Mutating a minibinder against a BEN domain-containing protein

The target is a BEN domain-containing protein from Allacma fusca, possibly just one domain of it.

Target sequence: MTIFARNLFRRVFSSEDISGHSLTGRRSTSLQNHVPLPSVDPLKRDAVIEFCLKTHGYEISASSSKKFLRKRKSAKTSIIKSLSDYIREENSKLKAF

Starting binder: SDEEARRVIRRFASAFVDFMRVFGEDAAEAALDFFREQPRVLVRRYEVDADFVLSEFERRGGERAREYGERFVAQLLRVAREQ

Predicted starting complex, target first:
């Protein structure tokens, strides 16, 4: 699932879209300057995350149990972490030039 | 099973129509990566149930979504040949 999420994100976000950006716009590391990086387009980001969740069976319905919602939240957190790591890796490569 | 495969098809059609509203035609190539990860039995099931696939796209997003579904079925046949 997280590998699929990275591949999907890479296909629909260019290097320009991610350069100088973070996934969520939150201050996360001491390696950044004192101004937090802006988030990528949140509509596009959320569409990638939701597509991955829905296609892997994590779509919310009226009958969704608490156990299901916890599993979904855990899956979503893993996707967000994987995409955040991807963006940091790609930004690191761009700065090395 | 037939019920599991239909559940997967409905789930995908709904997710794909919503995704395509944001990304347009770029979504088609991303969907192929999804099917390359699926078990071979599910890929063959989508081939056999092409009419069901098209009807689910149409039900979710109308005639325009059905047209995208036709392109998707064609791409699915190509993926099945590569397996």
């Amino acid at each position: 699932m997280t590998i699929f999420a990275r591949n999907l994100f890479r296909r629909v976000f260019s290097s320009e879209d991610i350069s100088g950006h973070s996934l969520t716009g939150r201050r996360s590391t001491s390696l950044q300057n004192h101004v937090p990086l802006p988030s990528v387009d949140p509509l596009k980001r959320d569409a990638v995350i939701e597509f991955c969740l829905k296609t892997h069976g994590y779509e919310i319905s009226a009958s969704s149990s608490k156990k299901f919602l916890r599993k979904r939240k855990s899956a979503k957190t893993s996707i967000i972490k994987s995409l955040s790591d991807y963006i940091r890796e790609e930004n690191s490569k761009l700065k090395a030039f | 099973s037939d019920e599991e495969a239909r559940r997967v098809i409905r789930r995908f059609a709904s997710a794909f129509v919503d995704f395509m509203r944001v990304f347009g035609e770029d979504a088609a190539e991303a969907a192929l990566d999804f099917f390359r990860e699926q078990p071979r039995v599910l890929v063959r099931r989508y081939e056999v149930d092409a009419d069901f696939v098209l009807s689910e796209f149409e039900r979710r997003g109308g005639e325009r979504a059905r047209e995208y579904g036709e392109r998707f079925v064609a791409q699915l046949l190509r993926v099945a040949r590569e397996q």

All structures and effects on binding described here come from a model's predictions, and none has been measured.

Step 1 is F16M/D18S/F19H, which is expected to reduce affinity sharply. In the starting binder's first helix, F16 touches target F51, D18 forms a salt bridge with target K54, and F19 sits among target L8, V12, A47, V48 and F51. The variant cannot be placed reliably on the target. A polar histidine in that hydrophobic patch is a plausible cause, though the three mutations are not separated.

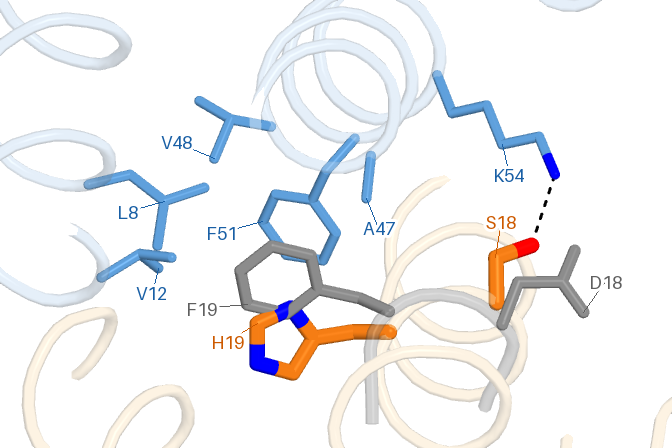
F19H and D18S near target L8, V12, A47, V48, F51 and K54, with old side chains gray, new ones orange and target residues blue. Dashes in these pictures mark polar contacts in a single prediction; the text goes by what most predictions agree on, which may be fewer bonds.

Step 2, Q38F in the binder's third helix, is predicted to bind worse than the incumbent, still the starting design. Neither glutamine nor phenylalanine keeps hold of any target residue, so the contacts do not explain the loss.

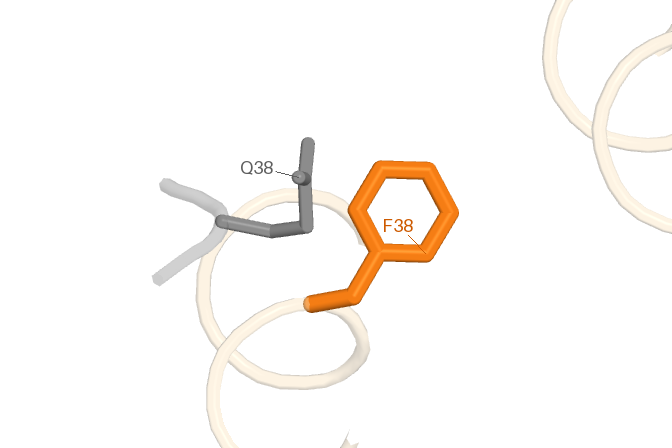
Q38F, with the old binder overlaid on the new pose and no target residue near enough to show.

Step 3 tries F16Y/F19Y/F23Y, a large predicted loss. All three phenylalanines meet the target from the first helix, with F23 against target V12, K44, A47 and V48. With tyrosines, no dependable complex emerges. Each keeps the ring but adds a hydroxyl, which may be costly to bury on a mostly nonpolar surface.

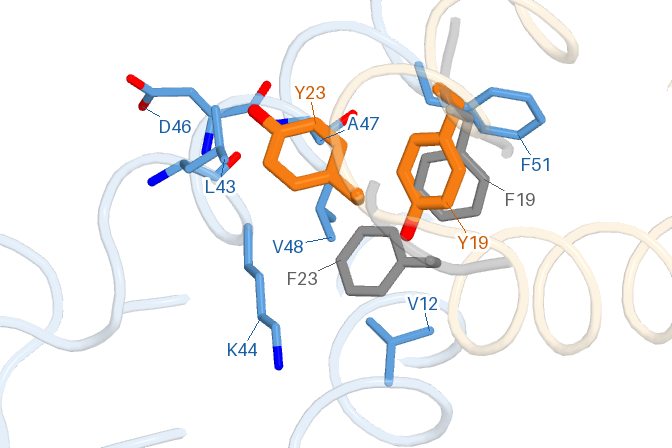
F23Y and F19Y overlaid on the earlier pose, near target V12, K44, A47, V48 and F51.

Step 4, S55E, leaves predicted affinity essentially unchanged. This position in the binder's fourth helix makes no lasting target contact with either side chain, so the new charge has no evident partner there. The incumbent stays.

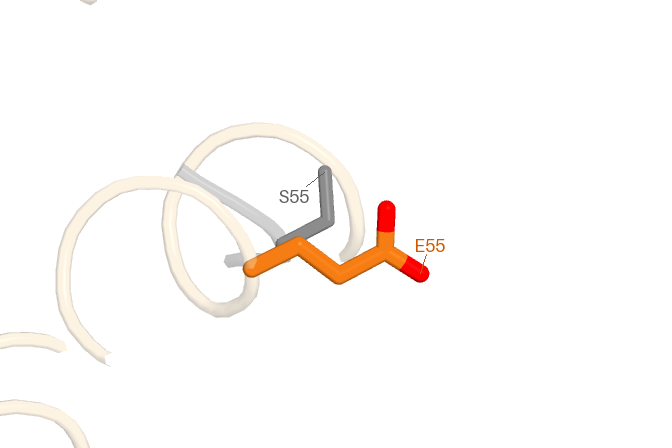
S55E, with no target residue close enough to show.

In step 5, R11Y/F19D/E29R underperforms badly in silico. Binder R11, in the first helix, had lain along target K54, T55 and G57, while E29 in the second helix had no regular contact. The variant's placement is uncertain. I suspect F19D most, since burying a carboxylate among hydrocarbons is expensive, but it is not tested alone.

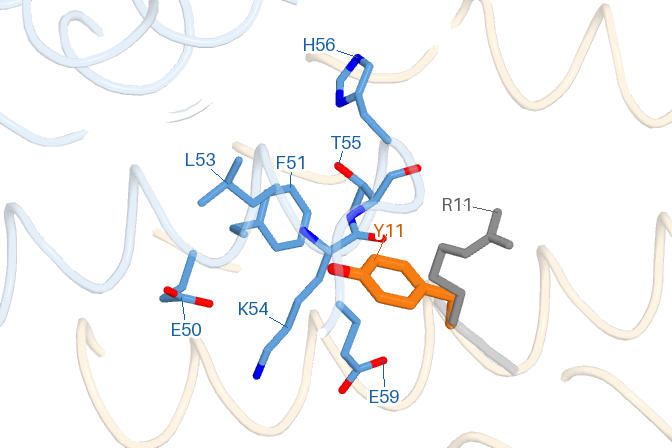
R11Y overlaid on the earlier pose, near target F51, K54, T55, H56 and E59.

Step 6 is F19V alone, and it is expected to be a much weaker binder. The model no longer settles on a bound arrangement. Valine is hydrophobic, but short and branched, and probably cannot span the patch from target L8 to F51 as the ring does. Being nonpolar is apparently not enough here.

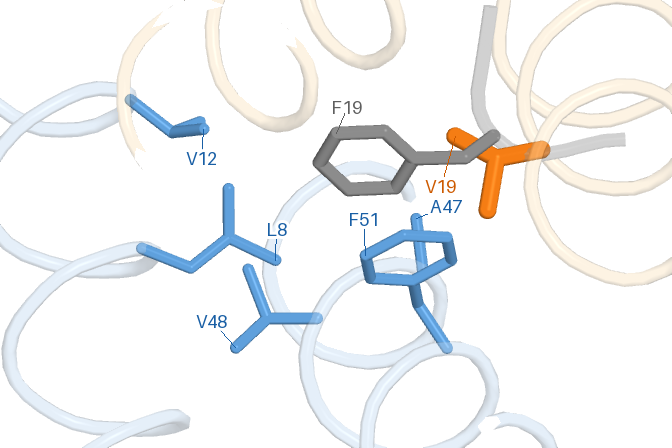
F19V beside target L8, V12, A47, V48 and F51.

Step 7 combines D18S/Q38F for a predicted loss. Binder S18 makes a hydrogen bond to target K54 in place of the salt bridge, and F38 only grazes target T55. Q38F already underperformed alone, so the serine need not be to blame.

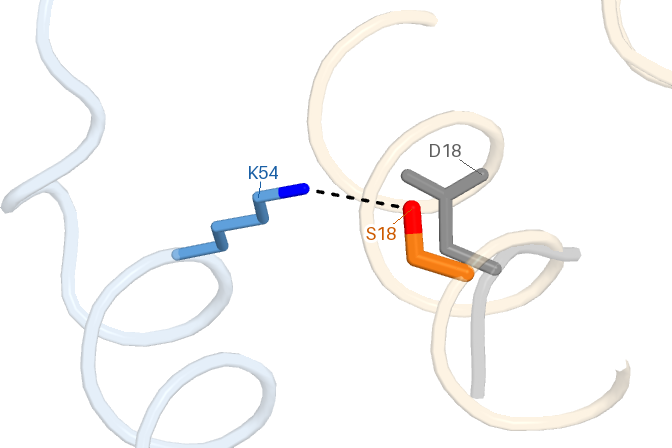
D18S beside target K54.

Step 8, D18S/F23L/S55E, is expected to enhance affinity. Binder S18 again hydrogen-bonds to target K54. L23 keeps target K44 and A47 and trades V12 and V48 for L43, while E55 stays clear of the target. Elsewhere, binder F19 loses target L8, and binder V22 loses target K44 and A47.

Leucine may suit this end of the patch, where even lysine offers a hydrocarbon stem to lean on. S55E was neutral alone, which points toward the other two mutations without distinguishing them. All three go into the new incumbent.

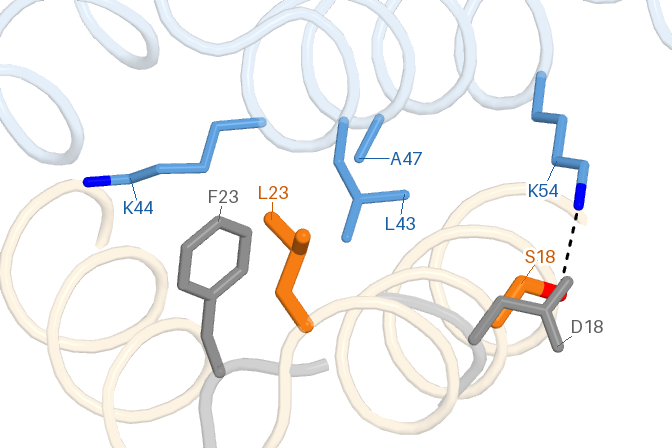
F23L and D18S near target L43, K44, A47 and K54, with the old binder overlaid on the new pose.

Step 9 tries Q38F on this background, and it underperforms in silico. The glutamine's faint contact with target N7 becomes an equally faint one with target F4. Meanwhile binder F16 loses target F51, and binder F35 loses target F4. The new ring seems to disturb existing packing without finding a good seat itself.

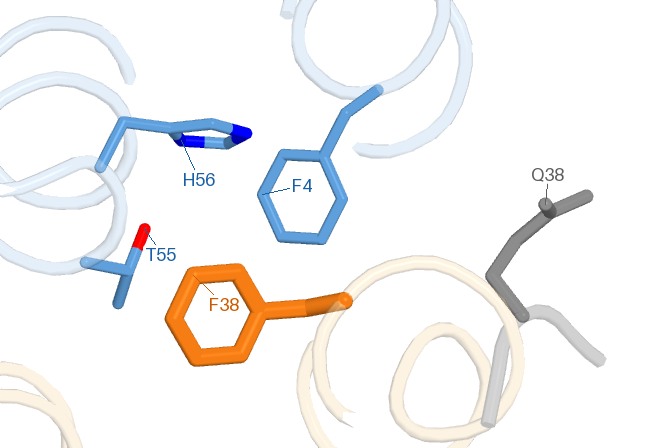
Q38F near target F4, T55 and H56, with the old binder overlaid on the new pose.

Step 10, F19L, is predicted to bind far worse. The incumbent's F19 reaches target A47, V48 and F51, whereas leucine keeps only F51. Binder V22 regains target A47, but binder F12 and F16 both lose target F51, and binder R11 loses target T55. The broad, flat ring probably helps position the whole first helix.

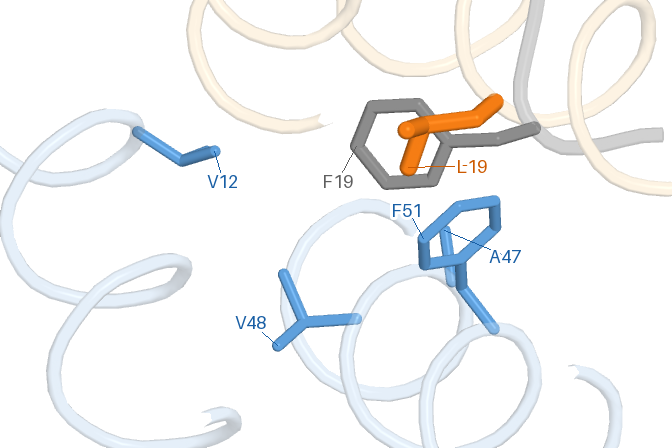
F19L beside target V12, A47, V48 and F51.

Step 11 is F12I/F35G, and it is expected to reduce affinity. Binder F12 had touched target F51, and F35, in the loop after the second helix, had touched target F4 and F51. Neither replacement keeps those contacts. Binder F16, S18 and L23 also lose target F51, K54 and L43 respectively, although binder F19 picks up target L8 and V22 picks up target A47. Stripping aromatic partners from the target's phenylalanines is a likely cause, with each mutation's share unknown.

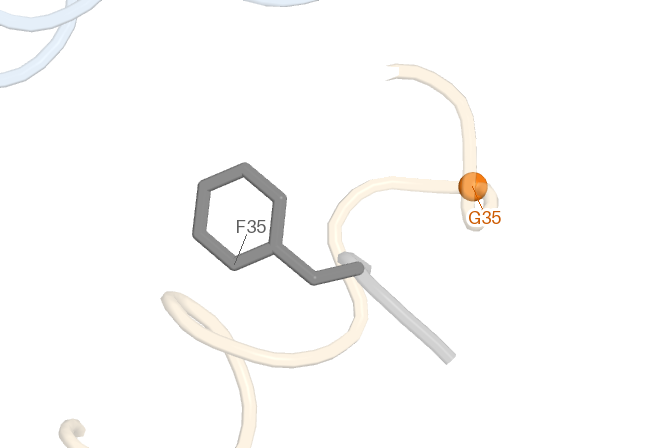
F35G, with the old binder overlaid on the new pose and no target residue near enough to show.

Step 12, V79A, gives a predicted gain and is carried forward. The position lies in the binder's fifth helix and has no sustained target contact before or after. Alanine favors helices more than valine does, so the benefit could come through the binder's own fold, but the contacts offer no explanation.

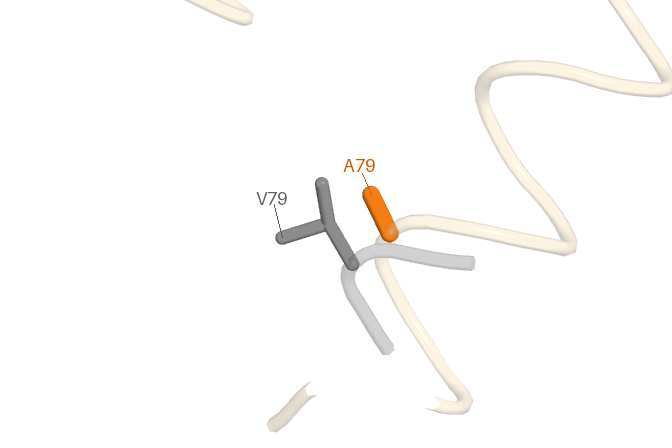
V79A, with no target residue close enough to show.

With S14K/Q38R in step 13, the design is expected to be a far weaker binder. In the first helix, lysine turns S14's hydrogen bond to target E59 into a salt bridge, and binder R11 gains target K54. However, R38 gives up the glutamine's contact with target N7 and merely brushes target F4. Binder F34 loses target L8, and binder F35 loses target F4 and F51. The new charge pair apparently cannot make up for that hydrophobic packing.

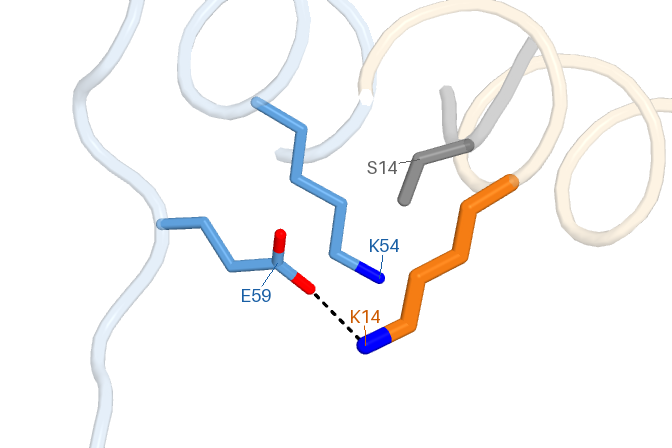
S14K beside target K54 and E59.

Step 14, F34S/Q38F, outperforms the incumbent in silico and replaces it. Binder F34, in the second helix, had covered target F4, N7, L8 and R11, and serine retains only R11. Binder F38 now rests against target F4 and T55, binder F19 regains target L8, and binder A30 meets target R11. Against that, binder S14 loses its hydrogen bond to target E59, binder E37 loses its salt bridge to target R11, and binder R36 comes close to that same positive residue.

Q38F underperformed whenever F34 was present, so shrinking residue 34 may make room for the new ring beside target F4. That remains an inference, as F34S is never tried alone.

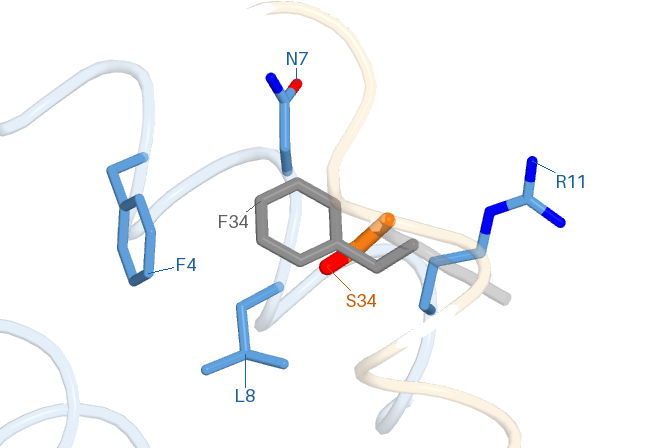
F34S beside target F4, N7, L8 and R11.

Step 15, F19A, brings a large predicted loss. The ring had spanned target L8, A47, V48 and F51, and without it the model finds no convincing placement. A methyl group presumably leaves most of that space empty, in line with the valine and leucine results.

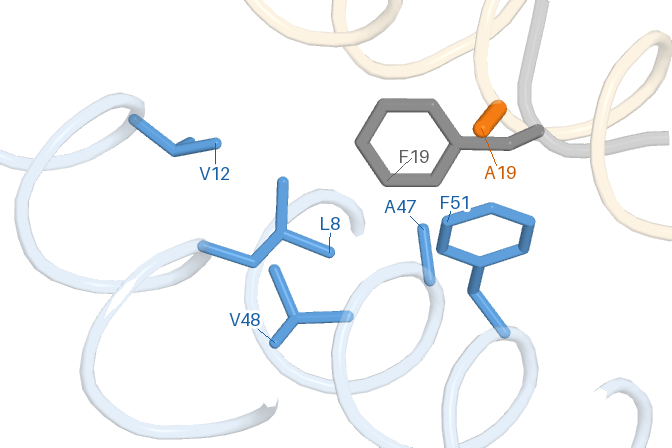
F19A beside target L8, V12, A47, V48 and F51.

Step 16 is F19Q/A30W, which is predicted to bind much worse. Again the bound arrangement is unresolved. Glutamine offers a polar amide to the hydrophobic patch, while tryptophan adds bulk in the second helix where A30 sat against target R11. Losing F19 could account for the result by itself, so this says little about position 30.

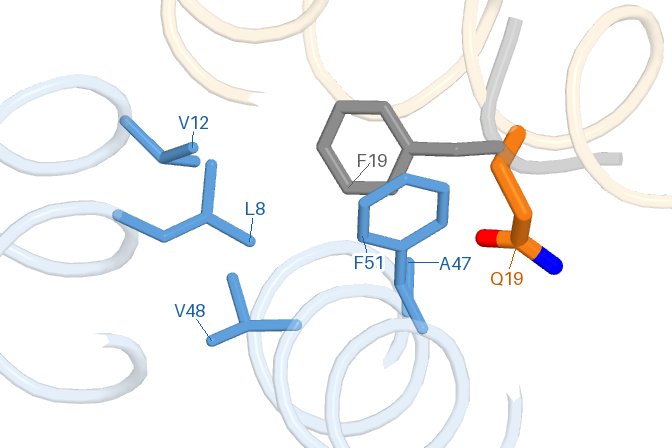
F19Q beside target L8, V12, A47, V48 and F51.

In step 17, L77E is expected to enhance affinity, and it joins the incumbent. Neither side chain at this fifth-helix position steadily touches the target. An acidic residue might complement a target rich in lysine and arginine, or alter the binder's fold, but no contact supports either idea.

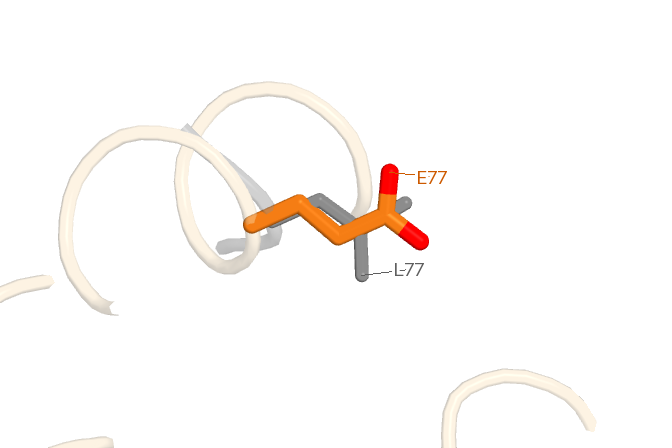
L77E, with no target residue close enough to show.

Step 18, R36L/F38L, underperforms by a wide margin in silico. Leucine at loop position 36 removes the positive charge near target R11 but makes no contact of its own. L38 loses the ring's hold on target F4 and T55, and binder S34 loses target R11, although binder A31 gains target F51. Losing the aromatic contact plausibly outweighs any relief of repulsion, though the mutations are not separated.

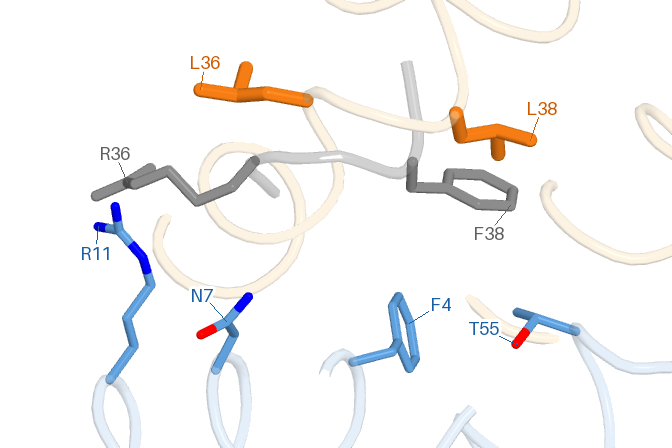
F38L and R36L near target F4, N7, R11 and T55.

The best design overall is the incumbent from step 17, carrying D18S/F23L/F34S/Q38F/S55E/L77E/V79A. It is predicted to bind far better than the starting design, with a confidently modelled interface.

Final binder: SDEEARRVIRRFASAFVSFMRVLGEDAAEAALDSFREFPRVLVRRYEVDADFVLEEFERRGGERAREYGERFVAQLERAAREQ

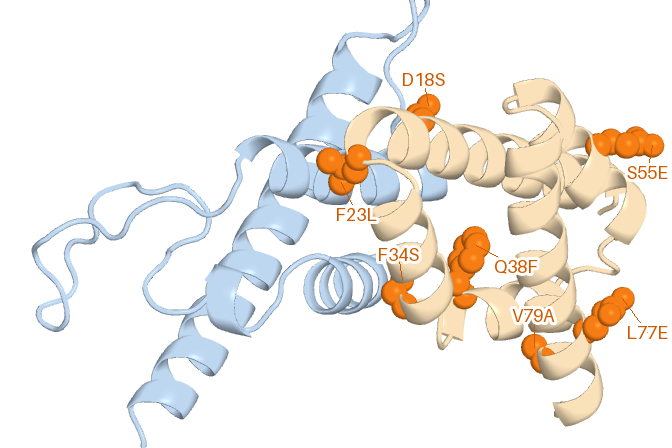
The final complex, with the target pale blue, the binder pale orange and side chains that differ from the start as orange spheres.

The predictions favor a binder that covers this target's hydrophobic helical face. The clearest requirement is phenylalanine at binder position 19, against target L8, A47, V48 and F51. Binder F12, A15, F16 and F35 also gather around target F51, while V22 and L23 extend the nonpolar contact toward target L43. Near target F4, the favored arrangement is F35 and an aromatic ring at 38, paired with a small serine at 34, which in the final model touches target N7, L8 and R11.

The polar contacts look more negotiable. The best design does without the starting salt bridge to target K54, and tolerates binder R36 near target R11. Away from the interface, binder A79 and E77 each bring a predicted gain for reasons the contacts do not reveal.

The predictions argue against smaller or polar residues at binder position 19, against swapping the first helix's F16, F19 and F23 together for tyrosines, and against removing F12 and F35 together. They also disfavor adding F38 while F34 remains, and gaining a salt bridge at the edge of the interface at the expense of the packing around target F4 and F51.